# Mutating a nanobody against ribosomal silencing factor RsfS

The target was ribosomal silencing factor RsfS from Bacteroidota.

Target sequence: MVLKKAEQQERLLQVVVLAMQAKKARKVTLLDLRNVEKAVCDYFVICHADSAPHIRSIAEEVEERVGTAVGEWPMRISGKENALWIVIDYFTVVVHVFSTAMREFYDLDSLWADAKRTEFPDED

Starting nanobody, numbered sequentially rather than by an antibody scheme: QVQLQESGGGLVQPGGSLRLSCAASGFTFSDYHMYWVRQAPGEGREWVSVISGNGNKTYYADSVKGRFTIARDNVKNTLYLLMDSLKSDDTAVYYCAAHHPKEPPEEEDMHWGQGTQVTVSS

All structures and changes in binding described here were predicted by computer, and none was measured experimentally.

## 1. Thr58Ala

Binder Thr58, in CDR2, only grazed target Phe105. The candidate with alanine there ranked lower than the starting design, which remained the incumbent. It had no reliable pose, and so slight an original contact does not explain the loss.

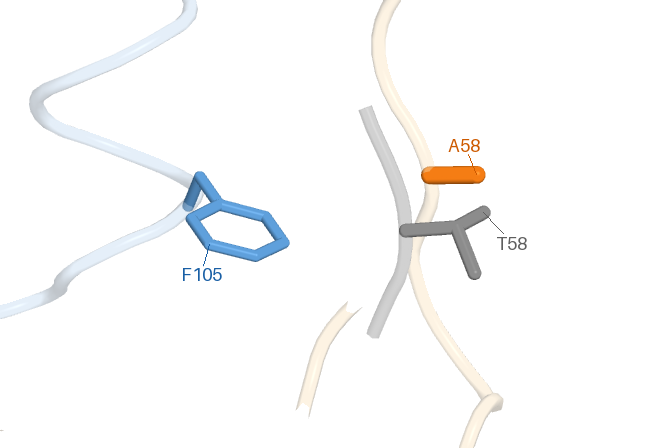
Thr58Ala beside target Phe105, with the old side chain in gray, the new one in orange and the target in blue. The close-ups each come from a single predicted structure, whose polar contacts are dashed; the text counts only contacts that most of the models share.

## 2. Pro105Asp

In CDR3, binder Pro105 rested against the target's strand residues Trp85, Val87 and His96. Mutation to aspartate was predicted to be strongly deleterious, so proline stayed. The complex could not be modelled with confidence. A charge probably suited this largely nonpolar patch poorly, and the loop may also have needed proline's rigidity.

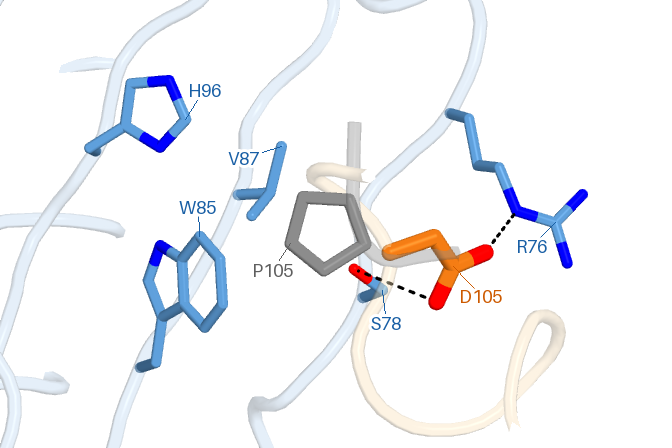
Pro105Asp with target Trp85, Val87 and His96.

## 3. Lys57Asn

Binder Lys57, in CDR2, lay against target Phe105 and formed a salt bridge with target Asp107. With asparagine, predicted affinity decreased sharply, and the mutation was dropped. No dependable pose emerged, but the short, neutral amide plausibly lacked the reach and charge that lysine offered.

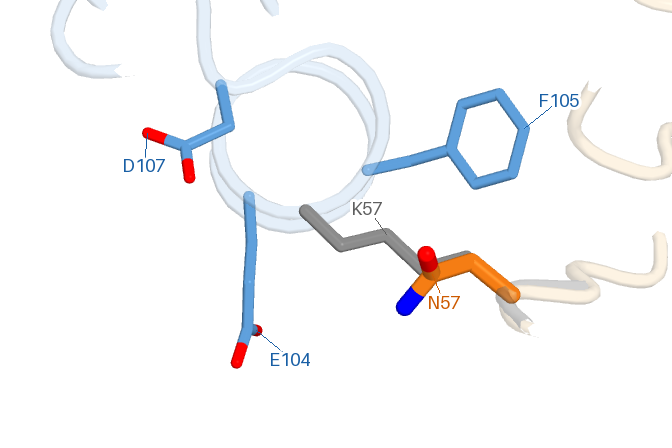
Lys57Asn laid onto the earlier design's pose, with target Glu104, Phe105 and Asp107.

## 4. Glu106His

Binder Glu106, in CDR3, touched target Arg76 and sat near the like charge of target Asp89. The histidine candidate ranked higher and became the incumbent.

His106 packed against target Arg76, Ser78 and Val87 and hydrogen-bonded to Ser78. Elsewhere, binder Glu108 gained a salt bridge to target Arg76, and binder Lys57 a hydrogen bond to the backbone of target Phe105. The benefit probably came from removing charge repulsion while laying a ring across the strands.

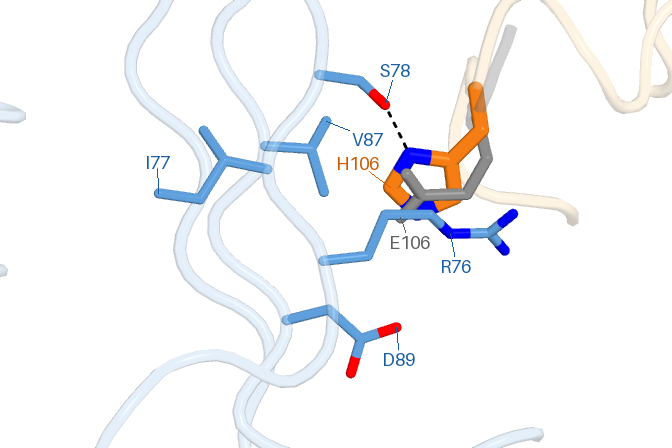
Glu106His with target Arg76, Ser78, Val87 and Asp89.

## 5. Val50Trp and Tyr59Arg

Both mutations were in CDR2, facing a target helix, where binder Val50 touched target Phe105 and binder Tyr59 touched target Ala101 and Met102. Together they were predicted to be very harmful, and neither was kept. The binder could not be placed reliably. Tryptophan may have crowded the helix, or arginine may have replaced tyrosine's ring poorly, but the effects could not be separated.

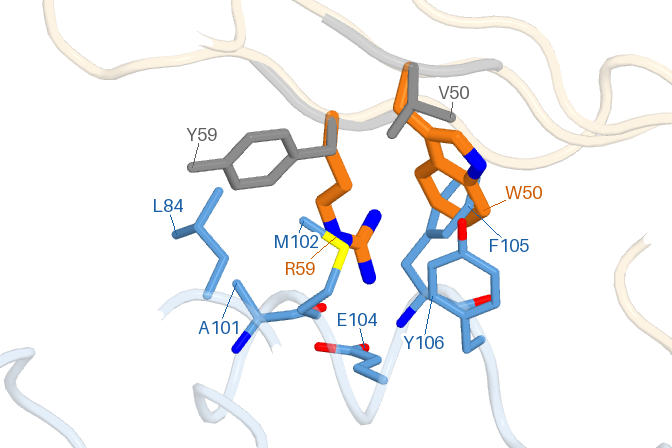
Val50Trp and Tyr59Arg laid onto the earlier design's pose, with target Ala101, Met102 and Phe105.

## 6. Lys57Arg

In the incumbent, binder Lys57 contacted target Phe105, hydrogen-bonded to its backbone and paired with target Asp107. Arginine was predicted to be neutral, and lysine was retained. Arg57 preserved both interactions with target Phe105 but lacked the salt bridge, suggesting that this ion pair was dispensable when a long, positive side chain still reached the backbone.

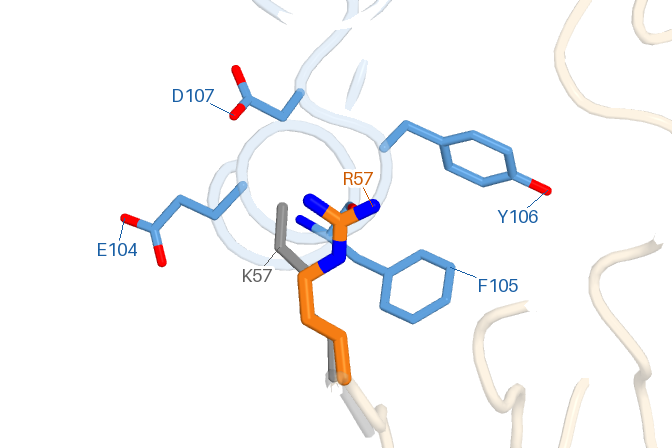
Lys57Arg with target Phe105, Tyr106 and Asp107.

## 7. Lys57Ala

This candidate shortened the same lysine, with its contacts to target Phe105 and Asp107, to a methyl group. Predicted affinity decreased, and the incumbent stood. Ala57 still touched target Phe105 but made neither polar interaction. Given the arginine result, the backbone hydrogen bond or the positive charge was the likelier loss. The contacts do not explain why asparagine had cost more in the earlier design.

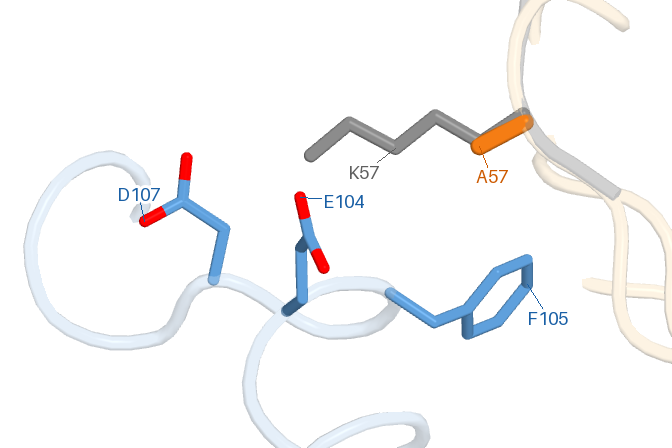
Lys57Ala with target Glu104, Phe105 and Asp107.

## 8. Pro104Leu

Binder Pro104, in CDR3, made only glancing contact with target Val87 in the incumbent. With leucine in its place, the candidate ranked far higher and took over. Leu104 reached target Val40, Phe44 and Val94. Its larger aliphatic side chain probably filled a hydrophobic patch that the compact proline ring had left mostly uncovered.

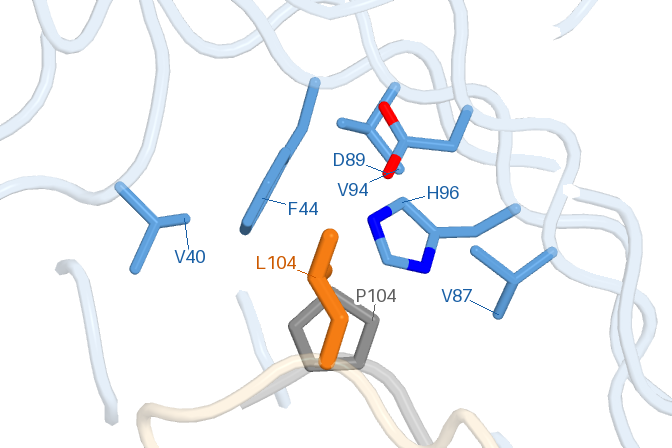
Pro104Leu with target Val40, Phe44, Val87 and Val94.

## 9. His33Phe and His106Phe

Binder His33, in CDR1, lay against target Phe105 and Tyr106. Binder His106 contacted target Arg76, Ser78 and Val87, and by now hydrogen-bonded to both Ser78 and Asp89. Changing both to phenylalanine was predicted to be beneficial, and both mutations were carried forward.

Phe33 kept the same aromatic neighbours. Phe106 gave up the hydrogen bonds but spread across target Arg76, Ile77, Ser78, Val87 and Asp89. Binder Tyr59 traded target Leu84 for Phe105, while binder Ser52 and His99 lost their packing against target Phe105 and Tyr106, respectively. Better nonpolar packing may have outweighed these losses, though neither mutation could be credited alone.

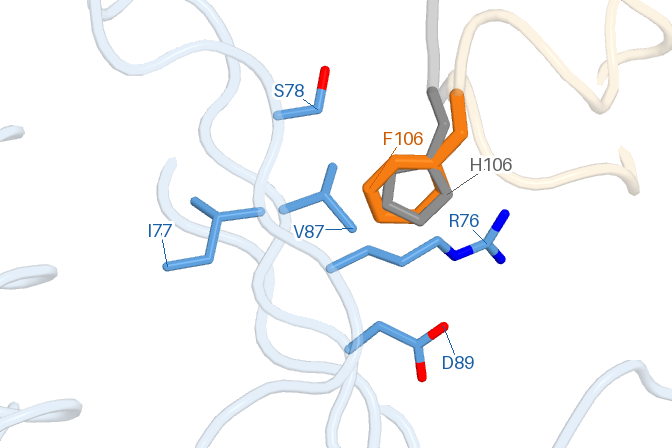
His106Phe with target Arg76, Ile77, Ser78, Val87 and Asp89.

## 10. Phe33His and Leu104Ile

Binder Phe33, against target Phe105 and Tyr106, reverted to histidine, while binder Leu104, against target Val40, Phe44 and Val94, became isoleucine. The pair ranked far lower and was discarded.

His33 kept the same partners, whereas Ile104 touched target Val87 in place of Phe44. Among other shifts, binder His99 lost target Trp85 and binder Arg45 gained a backbone hydrogen bond to target Asn82. Isoleucine's branching nearer the backbone may have spoiled the fit, but the more polar ring at binder position 33 could also have contributed.

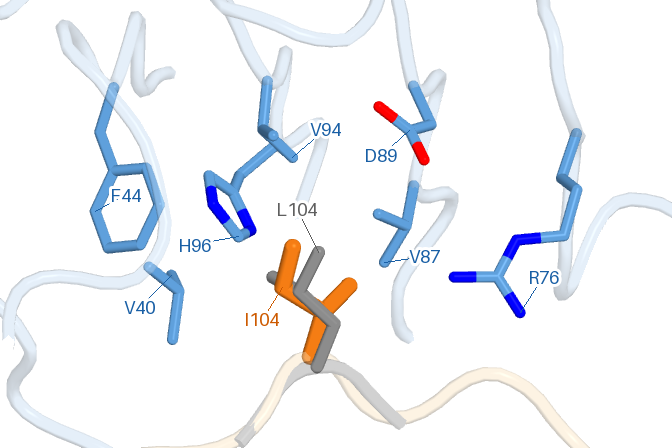
Leu104Ile with target Val40, Phe44, Val87 and Val94.

## 11. Ser52Trp

Binder Ser52, in CDR2, now only brushed target Phe105. Tryptophan there was predicted to be harmful, so serine stayed. Trp52 packed against target Phe105 and hydrogen-bonded to its backbone, but binder Phe33 lost its contact with that residue and binder Lys57 lost its hydrogen bond. The bulky ring apparently gained its contacts at its neighbours' expense.

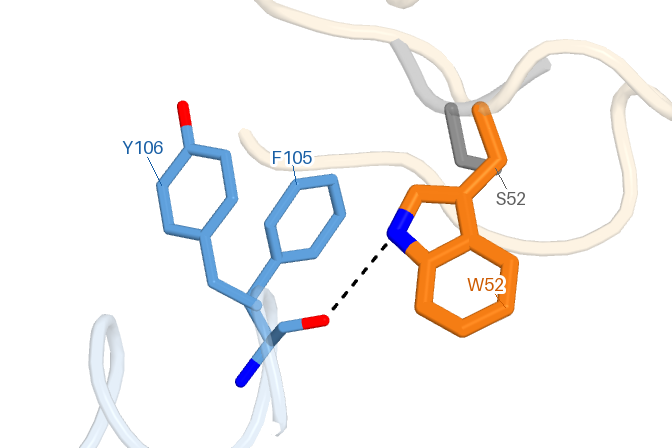
Ser52Trp with target Phe105 and Tyr106.

## 12. Val50Leu and Phe106Trp

This candidate enlarged binder Val50, which touched target Phe105, and binder Phe106, which covered the target's strands around Arg76 and Val87. Predicted affinity decreased, leaving the incumbent in place.

Leu50 added target Met102 and Tyr106, and Trp106 kept phenylalanine's partners. However, binder Lys57 lost its backbone hydrogen bond, binder Tyr59 lost target Phe105, and binder Leu104 lost target Val40. Extra bulk at either site may have nudged the binder out of position.

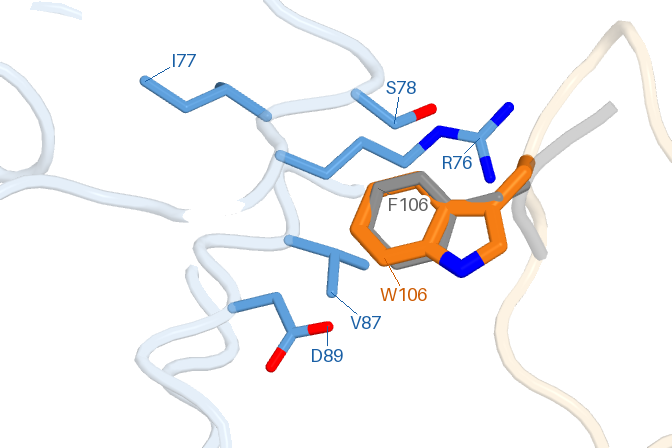
Phe106Trp with target Arg76, Ile77, Ser78, Val87 and Asp89.

## 13. Pro105Phe

Binder Pro105 sat against target Trp85 and Val87. Replacing it with phenylalanine was predicted to be highly deleterious, and proline was kept. The new residue held on to target Trp85 and made a backbone hydrogen bond to target Ser78, but no longer touched Val87. Since charged and aromatic replacements both fared badly, proline's compact shape or its constraint on the loop probably mattered more than hydrophobicity alone.

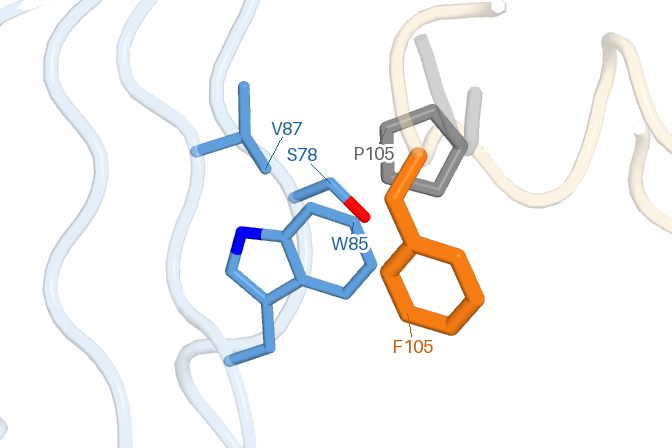
Pro105Phe with target Ser78, Trp85 and Val87.

## 14. Phe106Met

Binder Phe106 spanned target Arg76, Ile77, Ser78, Val87 and Asp89. The methionine candidate ranked lower and was set aside. Met106 retained all those partners except Ile77, and binder Pro105 gained a backbone hydrogen bond to target Ser78. A flexible nonpolar chain seemed to cover this surface less well than a flat ring.

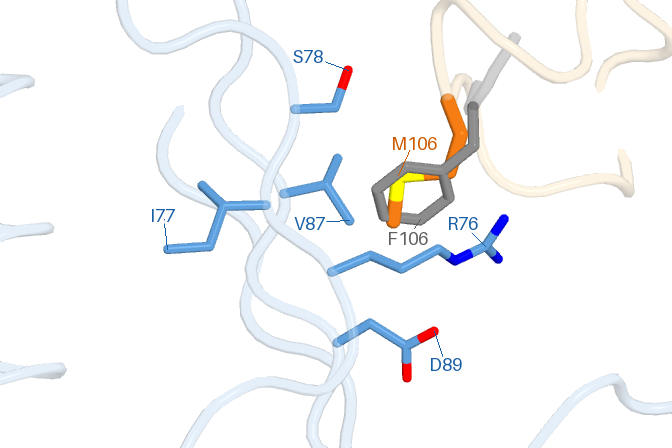
Phe106Met with target Arg76, Ile77, Ser78, Val87 and Asp89.

## 15. Phe106Asn

The same phenylalanine, lying across the target's strands, was next exchanged for a small polar amide. Predicted affinity decreased steeply, and the incumbent was unchanged. Asn106 packed only against target Arg76 and hydrogen-bonded to target Ser78, while binder His99 lost target Trp85. The hydrogen bond apparently could not make up for the ring's broad coverage.

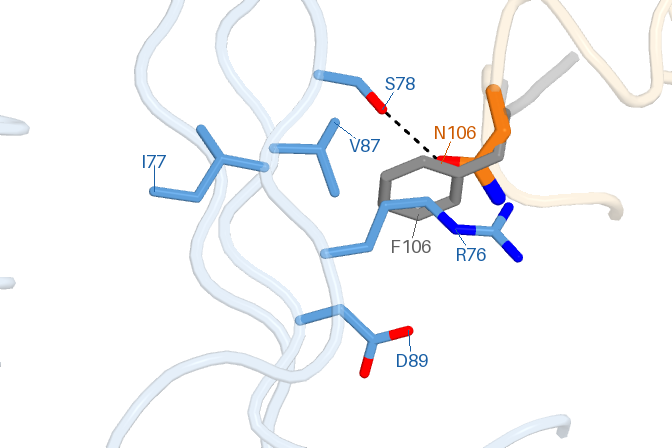
Phe106Asn with target Arg76, Ile77, Ser78, Val87 and Asp89.

## 16. Lys57Tyr and Phe106Gln

Binder Lys57 touched target Phe105 and hydrogen-bonded to its backbone, while binder Phe106 lay over the target patch around Arg76 and Val87. The double mutant ranked far lower and was not adopted. Without a trustworthy pose, its contacts were unknown. Both positions had been sensitive to single mutations, so either change or both could have been responsible.

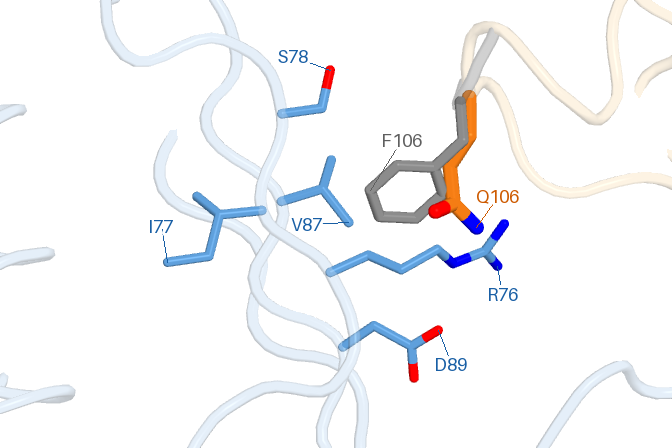
Phe106Gln laid onto the earlier design's pose, with target Arg76, Ile77, Ser78, Val87 and Asp89.

## The resulting design

The best design was candidate 9, which carried His33Phe, Pro104Leu and Glu106Phe, the last reached by way of histidine. It ranked far higher than the starting nanobody, and its interface was predicted with confidence.

Final sequence: QVQLQESGGGLVQPGGSLRLSCAASGFTFSDYFMYWVRQAPGEGREWVSVISGNGNKTYYADSVKGRFTIARDNVKNTLYLLMDSLKSDDTAVYYCAAHHPKELPFEEDMHWGQGTQVTVSS

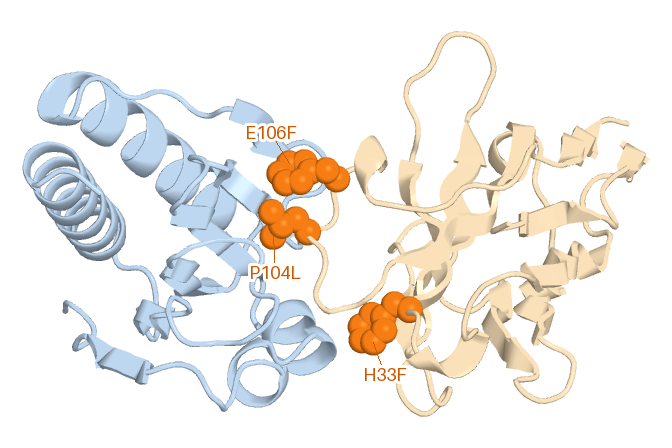
The whole final complex, with the target in pale blue, the binder in pale orange and the side chains that differ from the start as orange spheres.

## What RsfS wants from a binder

In CDR3, the predictions favored closely fitted nonpolar side chains over the target's strands. That meant leucine at binder position 104 for target Val40, Phe44 and Val94, proline at 105 for target Trp85 and Val87, and a medium-sized aromatic ring at 106 for the target surface around Arg76, Ile77 and Val87. Binder Glu108 and Asp109 formed salt bridges with target Arg76, and binder Pro101 and Lys102 touched target Leu111, though none of these was varied.

Around the target's helical Phe105 and Tyr106, the favored design had phenylalanine at binder position 33, although that change was never tested alone, and kept the small Val50 and Ser52. Binder position 57 did best with lysine or arginine, both long enough to hydrogen-bond to the target's backbone.

The predictions argued against an acid next to target Asp89, replacing binder Pro105, shortening binder Lys57, and a small amide or flexible chain at binder position 106. Added bulk was also disfavored at binder position 52, and possibly at 50 and 106, where it was tried only in pairs. New contacts did not raise predicted affinity when they displaced the neighbouring hydrogen bond and packing around target Phe105.